Recognition of the exodeoxyribonuclease 7 small subunit by a nanobody

Target, the exodeoxyribonuclease 7 small subunit of a Chloroflexota bacterium: MTEKTDSYEKKFELLEILVRKLEESSNIEESVKIFDEAIKLAKECHTLLQKSSLRIKQIEDDWNNIINNDE

Starting nanobody, numbered sequentially along its chain: QVQLVETGGGLVQPGGSLRLSCTASGFTGTITSWTWYRQAPGKQRELVAVIFPGVDITNYTDSVRGRFTISRDNTKNMVYLQMNSLKPEDTAVYYCNVNNQDSWGQGTQVTVSS

Co-folded model of the target and the binder:
Amino acid sequence: MTEKTDSYEKKFELLEILVRKLEESSNIEESVKIFDEAIKLAKECHTLLQKSSLRIKQIEDDWNNIINNDE
Amino acid sequence: QVQLVETGGGLVQPGGSLRLSCTASGFTGTITSWTWYRQAPGKQRELVAVIFPGVDITNYTDSVRGRFTISRDNTKNMVYLQMNSLKPEDTAVYYCNVNNQDSWGQGTQVTVSS
């Protein structure tokens, strides 16, 4: 869990770098390449967030099942 | 699984140079980034340098810009960090990563001291 959060934050840091390089670019062909790379990294960040959300929901469901069984 | 092995650290005087190497054994797929991080005692791991091979872009944290150079050899799954004009504040354990995965090596110690 901590390592996944760490990986997300580090990938997001790299995405911020690419966005800054895109803002600095004055060549349209270079800009398209940077943008394409940034989109790929943004999708990776999105996937990590979805995995965390699904895992949190599984934990919530498991906890609710325990509580509802009135052990 | 990916195994990251960092080498090349050591003890050096201020103004000296070191060249770090990193091998990413077992990595499969397209390499989209190589990174170097460092962690001084009691501090969080911080980004030092990155190279994006697909767009041939490099970036450095401000404190090392102009002194450190990241480079790679994709045929050997290796990344390097040339460290020149070393300062005491560069003292840390240095870690590499490929595609910023959740796997880390043991790192290599760099100590810059008189």
């Amino acid at each position: 869990m901590t390592e996944k959060t760490d990986s997300y934050e580090k990938k997001f840091e790299l995405l911020e770098i690419l966005v800054r390089k895109l803002e600095e670019s004055s060549n349209i062909e270079e800009s398209v390449k940077i943008f394409d790379e940034a989109i790929k990294l943004a999708k990776e960040c999105h996937t990590l967030l979805q995995k965390s959300s699904l895992r949190i929901k599984q934990i919530e469901d498991d906890w609710n099942n325990i509580i509802n069984n009135d052990e | 699984q990916v195994q990251l092995v960092e080498t090349g650290g050591g003890l050096v005087q201020p103004g000296g140079s070191l060249r770090l190497s990193c091998t990413a054994s077992g990595f499969t797929g397209t390499i989209t980034s190589w990174t170097w991080y460092r962690q001084a005692p009691g501090k969080q791991r911080e980004l030092v340098a990155v190279i994006f091979p697909g767009v041939d872009i490099t970036n450095y944290t401000d404190s090392v810009r102009g002194r450190f150079t990241i480079s790679r050899d994709n045929t050997k799954n290796m990344v390097y960090l040339q460290m020149n004009s070393l300062k005491p504040e560069d003292t840390a354990v240095y870690y590499c990563n490929v595609n910023n995965q959740d796997s880390w090596g043991q790192g290599t110690q760099v100590t810059v001291s008189s």

All structures and binding effects described here came from prediction rather than measurement.

1. Owing to F52Y in CDR2, the modelled complex weakened greatly relative to the starting design, which remained the reference. F52 had rested against target L14 and L18, whereas the mutant could not be placed reliably. The added hydroxyl may have been hard to accommodate beside these nonpolar side chains.

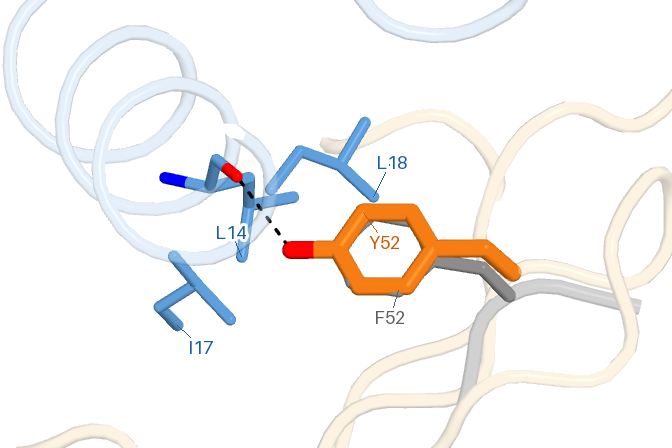
F52Y with target L14, I17 and L18; close-ups show the old side chain in gray, the new in orange and target residues in blue. Throughout, dashed lines are the polar contacts of just the one model drawn; the text follows the consensus of the predictions, so the two can differ.

2. For V55Y in CDR2 with Q101N and D102K in CDR3, the prediction was much weaker binding than the reference. V55 had contacted target K33 and E37, Q101 had grazed S7, and D102 had touched E3 and hydrogen-bonded to S7 and the K4 backbone. No dependable binding geometry emerged, and the mutations' effects could not be separated.

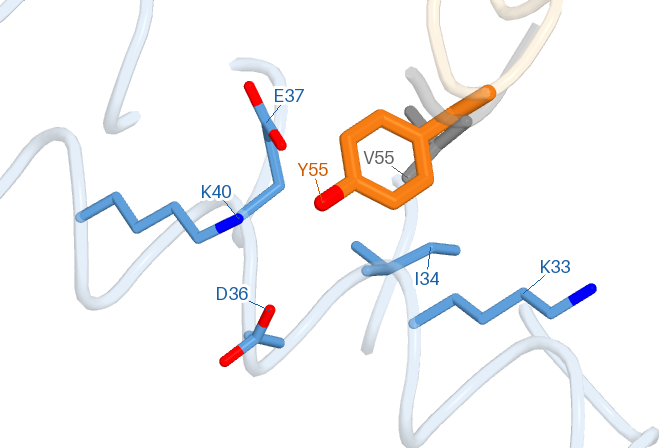
V55Y laid onto the earlier pose, with target K33, I34, D36, E37 and K40.

3. The D102Y design was likely a looser binder than the reference. The tyrosine kept no lasting hold on the target, so the aspartate's hydrogen bonds went unreplaced. Binder V55 also lost target E37, and binder N100 no longer lay against target K10.

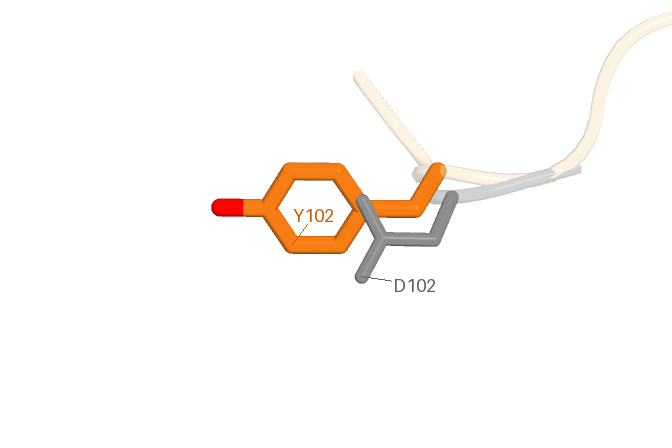
D102Y, with the old binder laid onto the new pose and no target residue near enough to draw.

4. When V50N and F52N in CDR2 were applied with D102A, predicted binding weakened sharply and the pose became uncertain. V50 and F52 had both covered target L14. Polar amides were plausibly poor partners for that leucine, but the simultaneous removal of the D102 carboxylate left the cause unresolved.

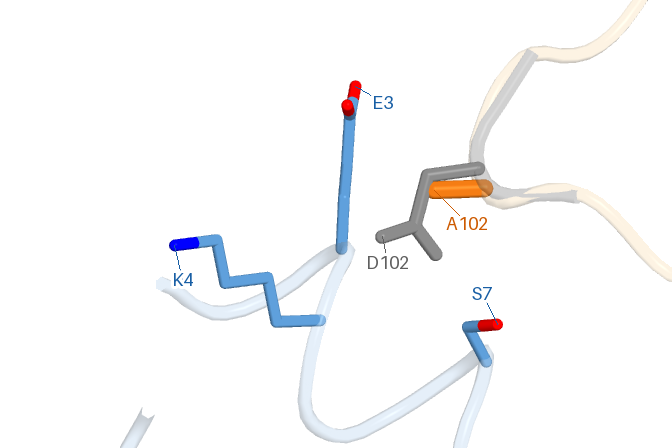
D102A laid onto the earlier pose, with target E3, K4 and S7.

5. Predicted affinity after N59L in CDR2 stood far below that of the reference. N59 had lain against target I17 and K21; with leucine, the binder found no reliable placement. Despite the neighbouring isoleucine, this site appeared to suit a polar group, perhaps because target R20 and K21 were close.

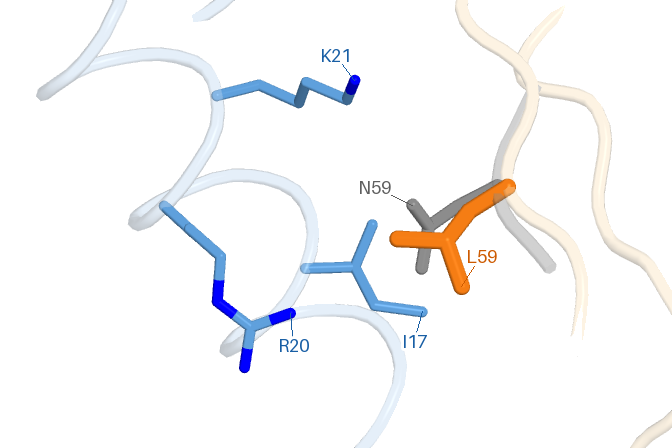
N59L with target I17, R20 and K21.

6. The effect of D102K alone was to lower predicted affinity. The binder adopted another pose, in which the lysine made no persistent contact. Lysine cannot accept hydrogen bonds through its side chain as aspartate does, and its charge may have been unwelcome near target K4.

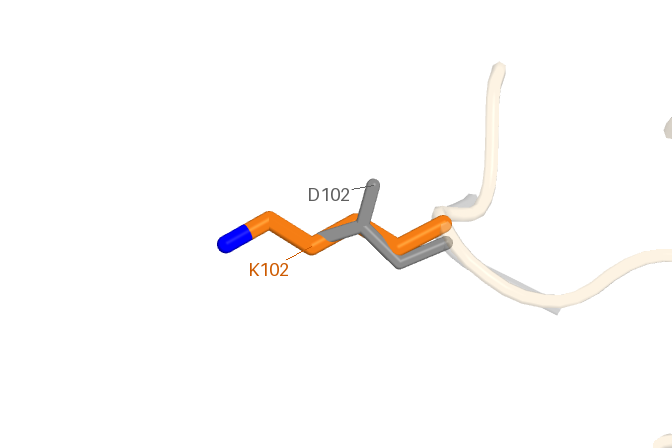
D102K, with the old binder laid onto the new pose and no target residue within drawing range.

7. With F52A, the complex was predicted to weaken greatly, and its geometry became uncertain. A methyl group presumably could not fill the space that the ring had occupied against target L14 and L18.

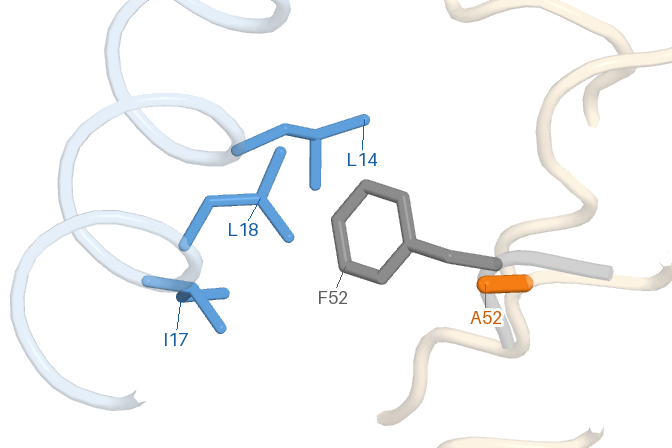
F52A laid onto the earlier pose, with target L14, I17 and L18.

8. For N100L in CDR3, the prediction was improved binding, and this design became the reference. N100 had contacted target K10 and L14 and formed hydrogen bonds involving S7 and the K10 backbone. Leucine gave up those bonds but lay against K10, K11 and L14. Lysine is hydrocarbon for most of its length, so these helical residues probably offered a nonpolar surface that repaid the loss.

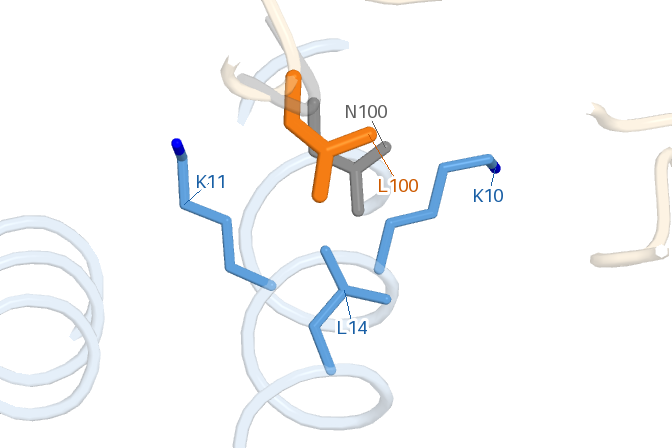
N100L with target K10, K11 and L14.

9. The F52L design was likely a far looser binder than the reference. Leucine retained target L18 but not L14, which binder framework residue L47 also lost. Hydrophobicity alone was apparently insufficient without the breadth of the ring.

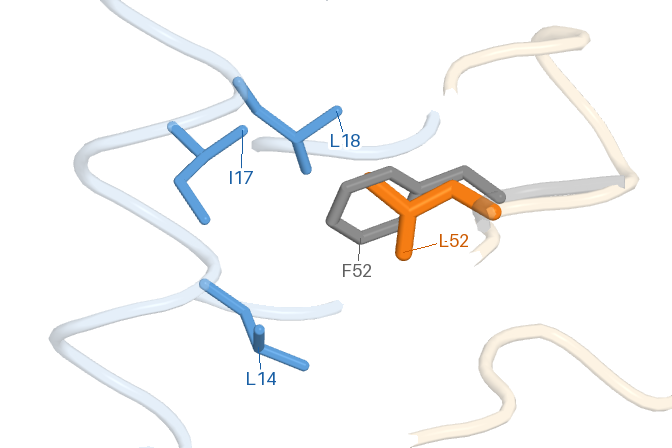
F52L with target L14, I17 and L18.

10. When T32R in CDR1 was applied with G54I in CDR2 and L100I, modelled binding weakened sharply. T32 and G54 had only brushed target E37. In the altered pose, R32 met target F35, I54 had no stable partner, and position 100 exchanged target K10, K11 and L14 for V32. The displacement could not be assigned to any single mutation.

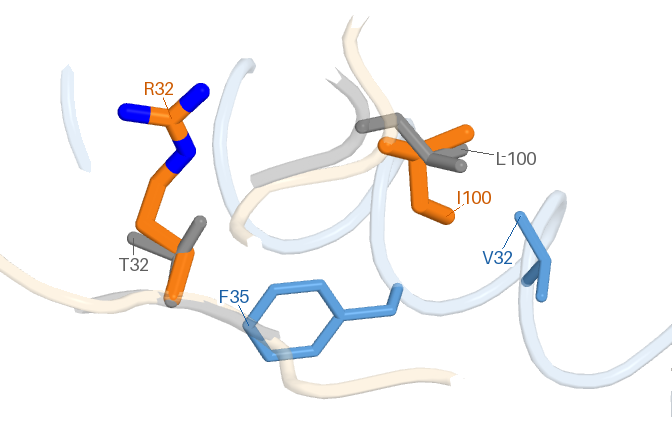
L100I and T32R, with the old binder laid onto the new pose, beside target V32 and F35.

11. Predicted affinity after G54I alone stood above that of the reference, and the mutation was carried forward with N100L. Glycine had scarcely reached target E37, whereas isoleucine settled against it, probably using the glutamate's methylene groups as additional contact surface. G54I by itself therefore did not account for the result of design 10.

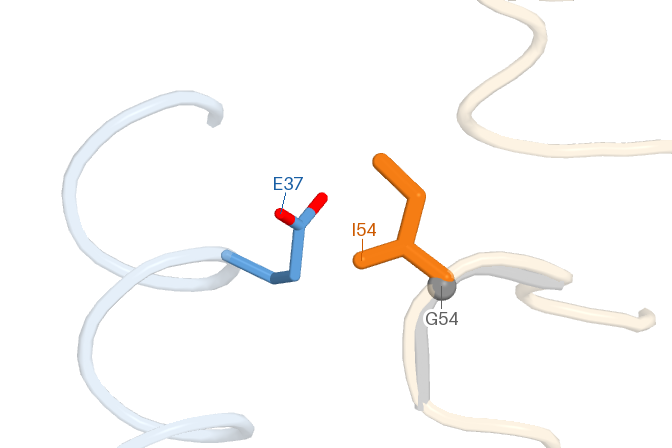
G54I with target E37.

12. The effect of D102L was to lower predicted affinity greatly. In the current reference, D102 only skimmed target E3 and S7, yet its replacement changed the pose and left the leucine without a consistent partner. Such light contacts did not explain so large a loss.

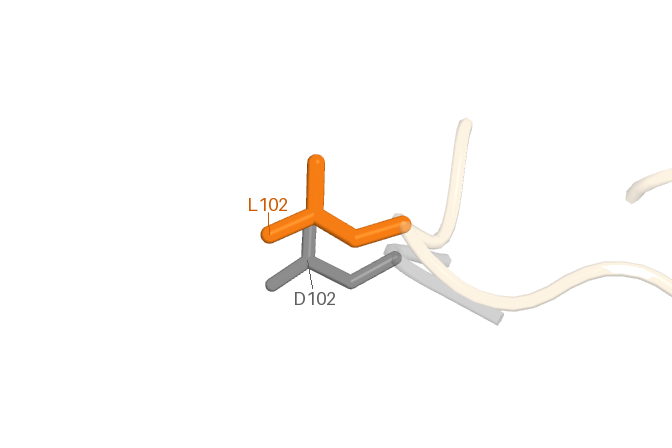
D102L, with the old binder laid onto the new pose and no target residue close enough to show.

13. Owing to T32R and S33T in CDR1 together with L100I, the modelled complex weakened greatly. Binder T32 and S33 had lightly touched target E37 and L14, respectively. After the pose shifted, R32 lay against target F35, T33 grazed it, and I100 met V32. The resemblance to design 10 implicated the shared mutations, T32R and L100I, without distinguishing between them.

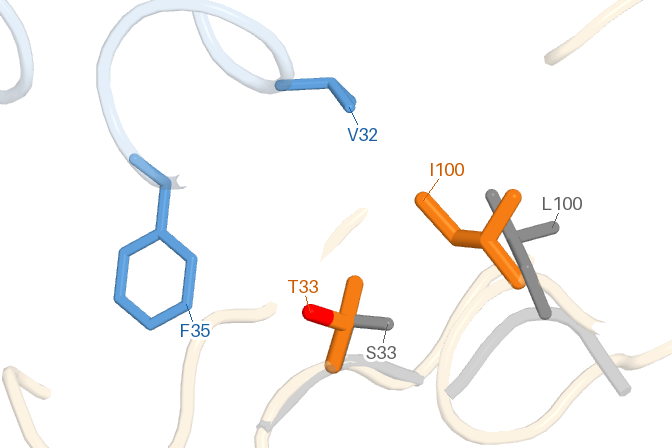
L100I and S33T, with the old binder laid onto the new pose, beside target V32 and F35.

14. For T32H with F52M and I57H in CDR2, the prediction was much weaker binding, again in a different pose. H32 met target F35 and I39, while position 52 left L14 and L18 for L22, S31 and F35. I57 had contacted target K21 and I34; the histidine instead touched L22 and hydrogen-bonded to S31. These new contacts apparently did not compensate for those abandoned.

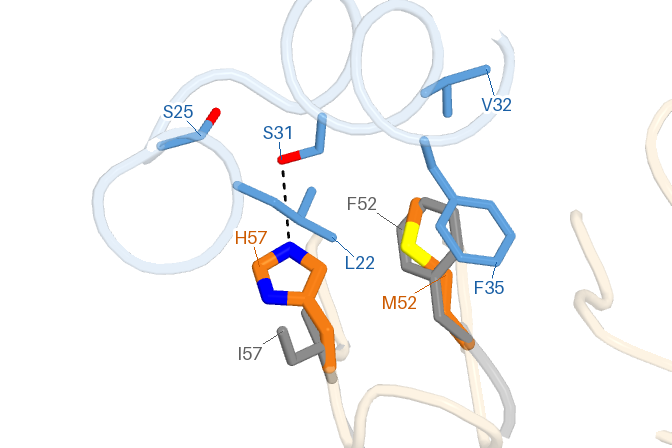
F52M and I57H, with the old binder laid onto the new pose, beside target L22, S25, S31, V32 and F35.

15. The design combining N59E, L100I and D102L was likely a tighter binder and became the reference. E59 kept target I17 and formed a salt bridge with K21, while the hydrogen bond that N59 had made to R20 disappeared. I100 added target S7 to K10, K11 and L14, and L102 rested against K4. Binder F52 gained target I17, although binder L47 lost L14. Charge pairing plausibly helped, but no mutation could be credited individually. The contrast with design 12 showed that the effect of D102L depended on context, and the retention of the site with L100I cast suspicion on T32R in designs 10 and 13.

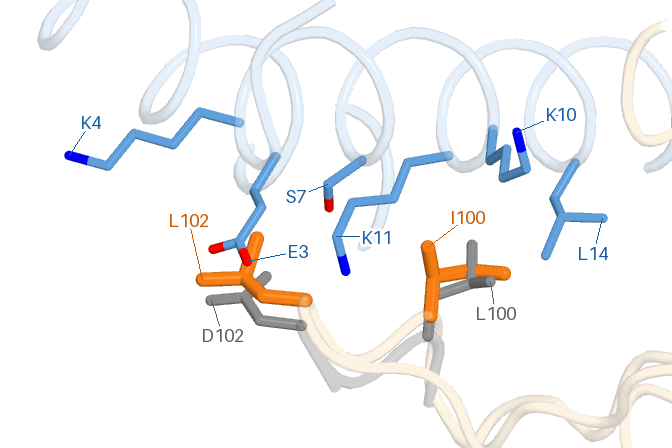
L100I and D102L with target E3, K4, S7, K10, K11 and L14.

16. When F52I was applied, predicted binding weakened sharply. The ring had spanned target L14, I17 and L18, but isoleucine reached only L18. Binder V55 also lost target E37, and binder I100 lost S7, suggesting that F52 helped seat the whole interface.

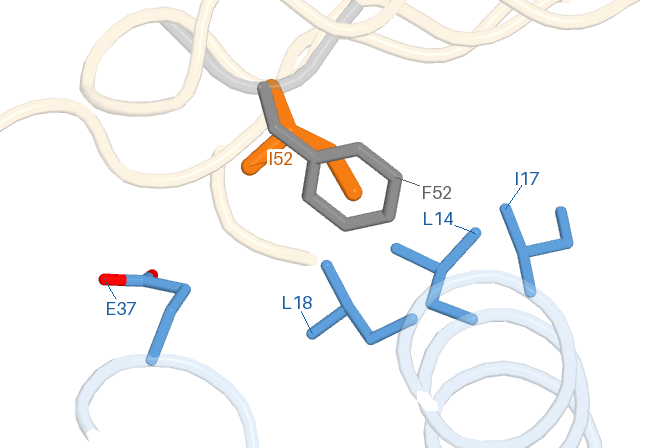
F52I with target L14, I17, L18 and E37.

Design 15, carrying G54I, N59E, N100I and D102L relative to the start, was the best overall. Its interface was modelled with confidence, and its predicted binding far exceeded that of the starting nanobody.

Final sequence: QVQLVETGGGLVQPGGSLRLSCTASGFTGTITSWTWYRQAPGKQRELVAVIFPIVDITEYTDSVRGRFTISRDNTKNMVYLQMNSLKPEDTAVYYCNVNIQLSWGQGTQVTVSS

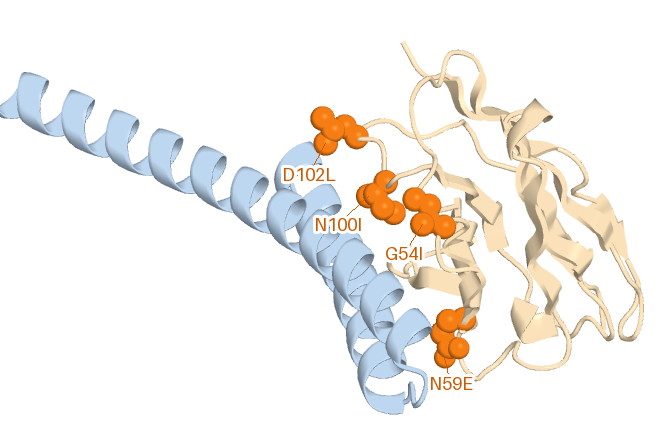
The whole final complex, with the target in pale blue, the binder in pale orange and side chains differing from the start as orange spheres.

The predictions favored a binder that covered the target's helical patch of L14, I17 and L18 with phenylalanine at position 52, supported by T35 and V50 against L14. Around it they favored aliphatic side chains: leucine or isoleucine at 100 against target K10, K11 and L14, isoleucine at 54 against E37, and the retained V55 and I57 around I34. Binder Y37 and W104 flanked target K10, L47 met E13, and N99 made a backbone hydrogen bond with K11. Position 59 suited a polar residue, with glutamate paired to target K21 in the best design.

The predictions argued against smaller, aliphatic or hydroxyl-bearing replacements for binder F52, leucine at 59, and lone substitutions of D102; leucine there was favored only alongside N59E and L100I. Larger residues at binder position 32, although never tested alone, also warranted caution, since each accompanied a shift toward target F35 and much weaker predicted binding.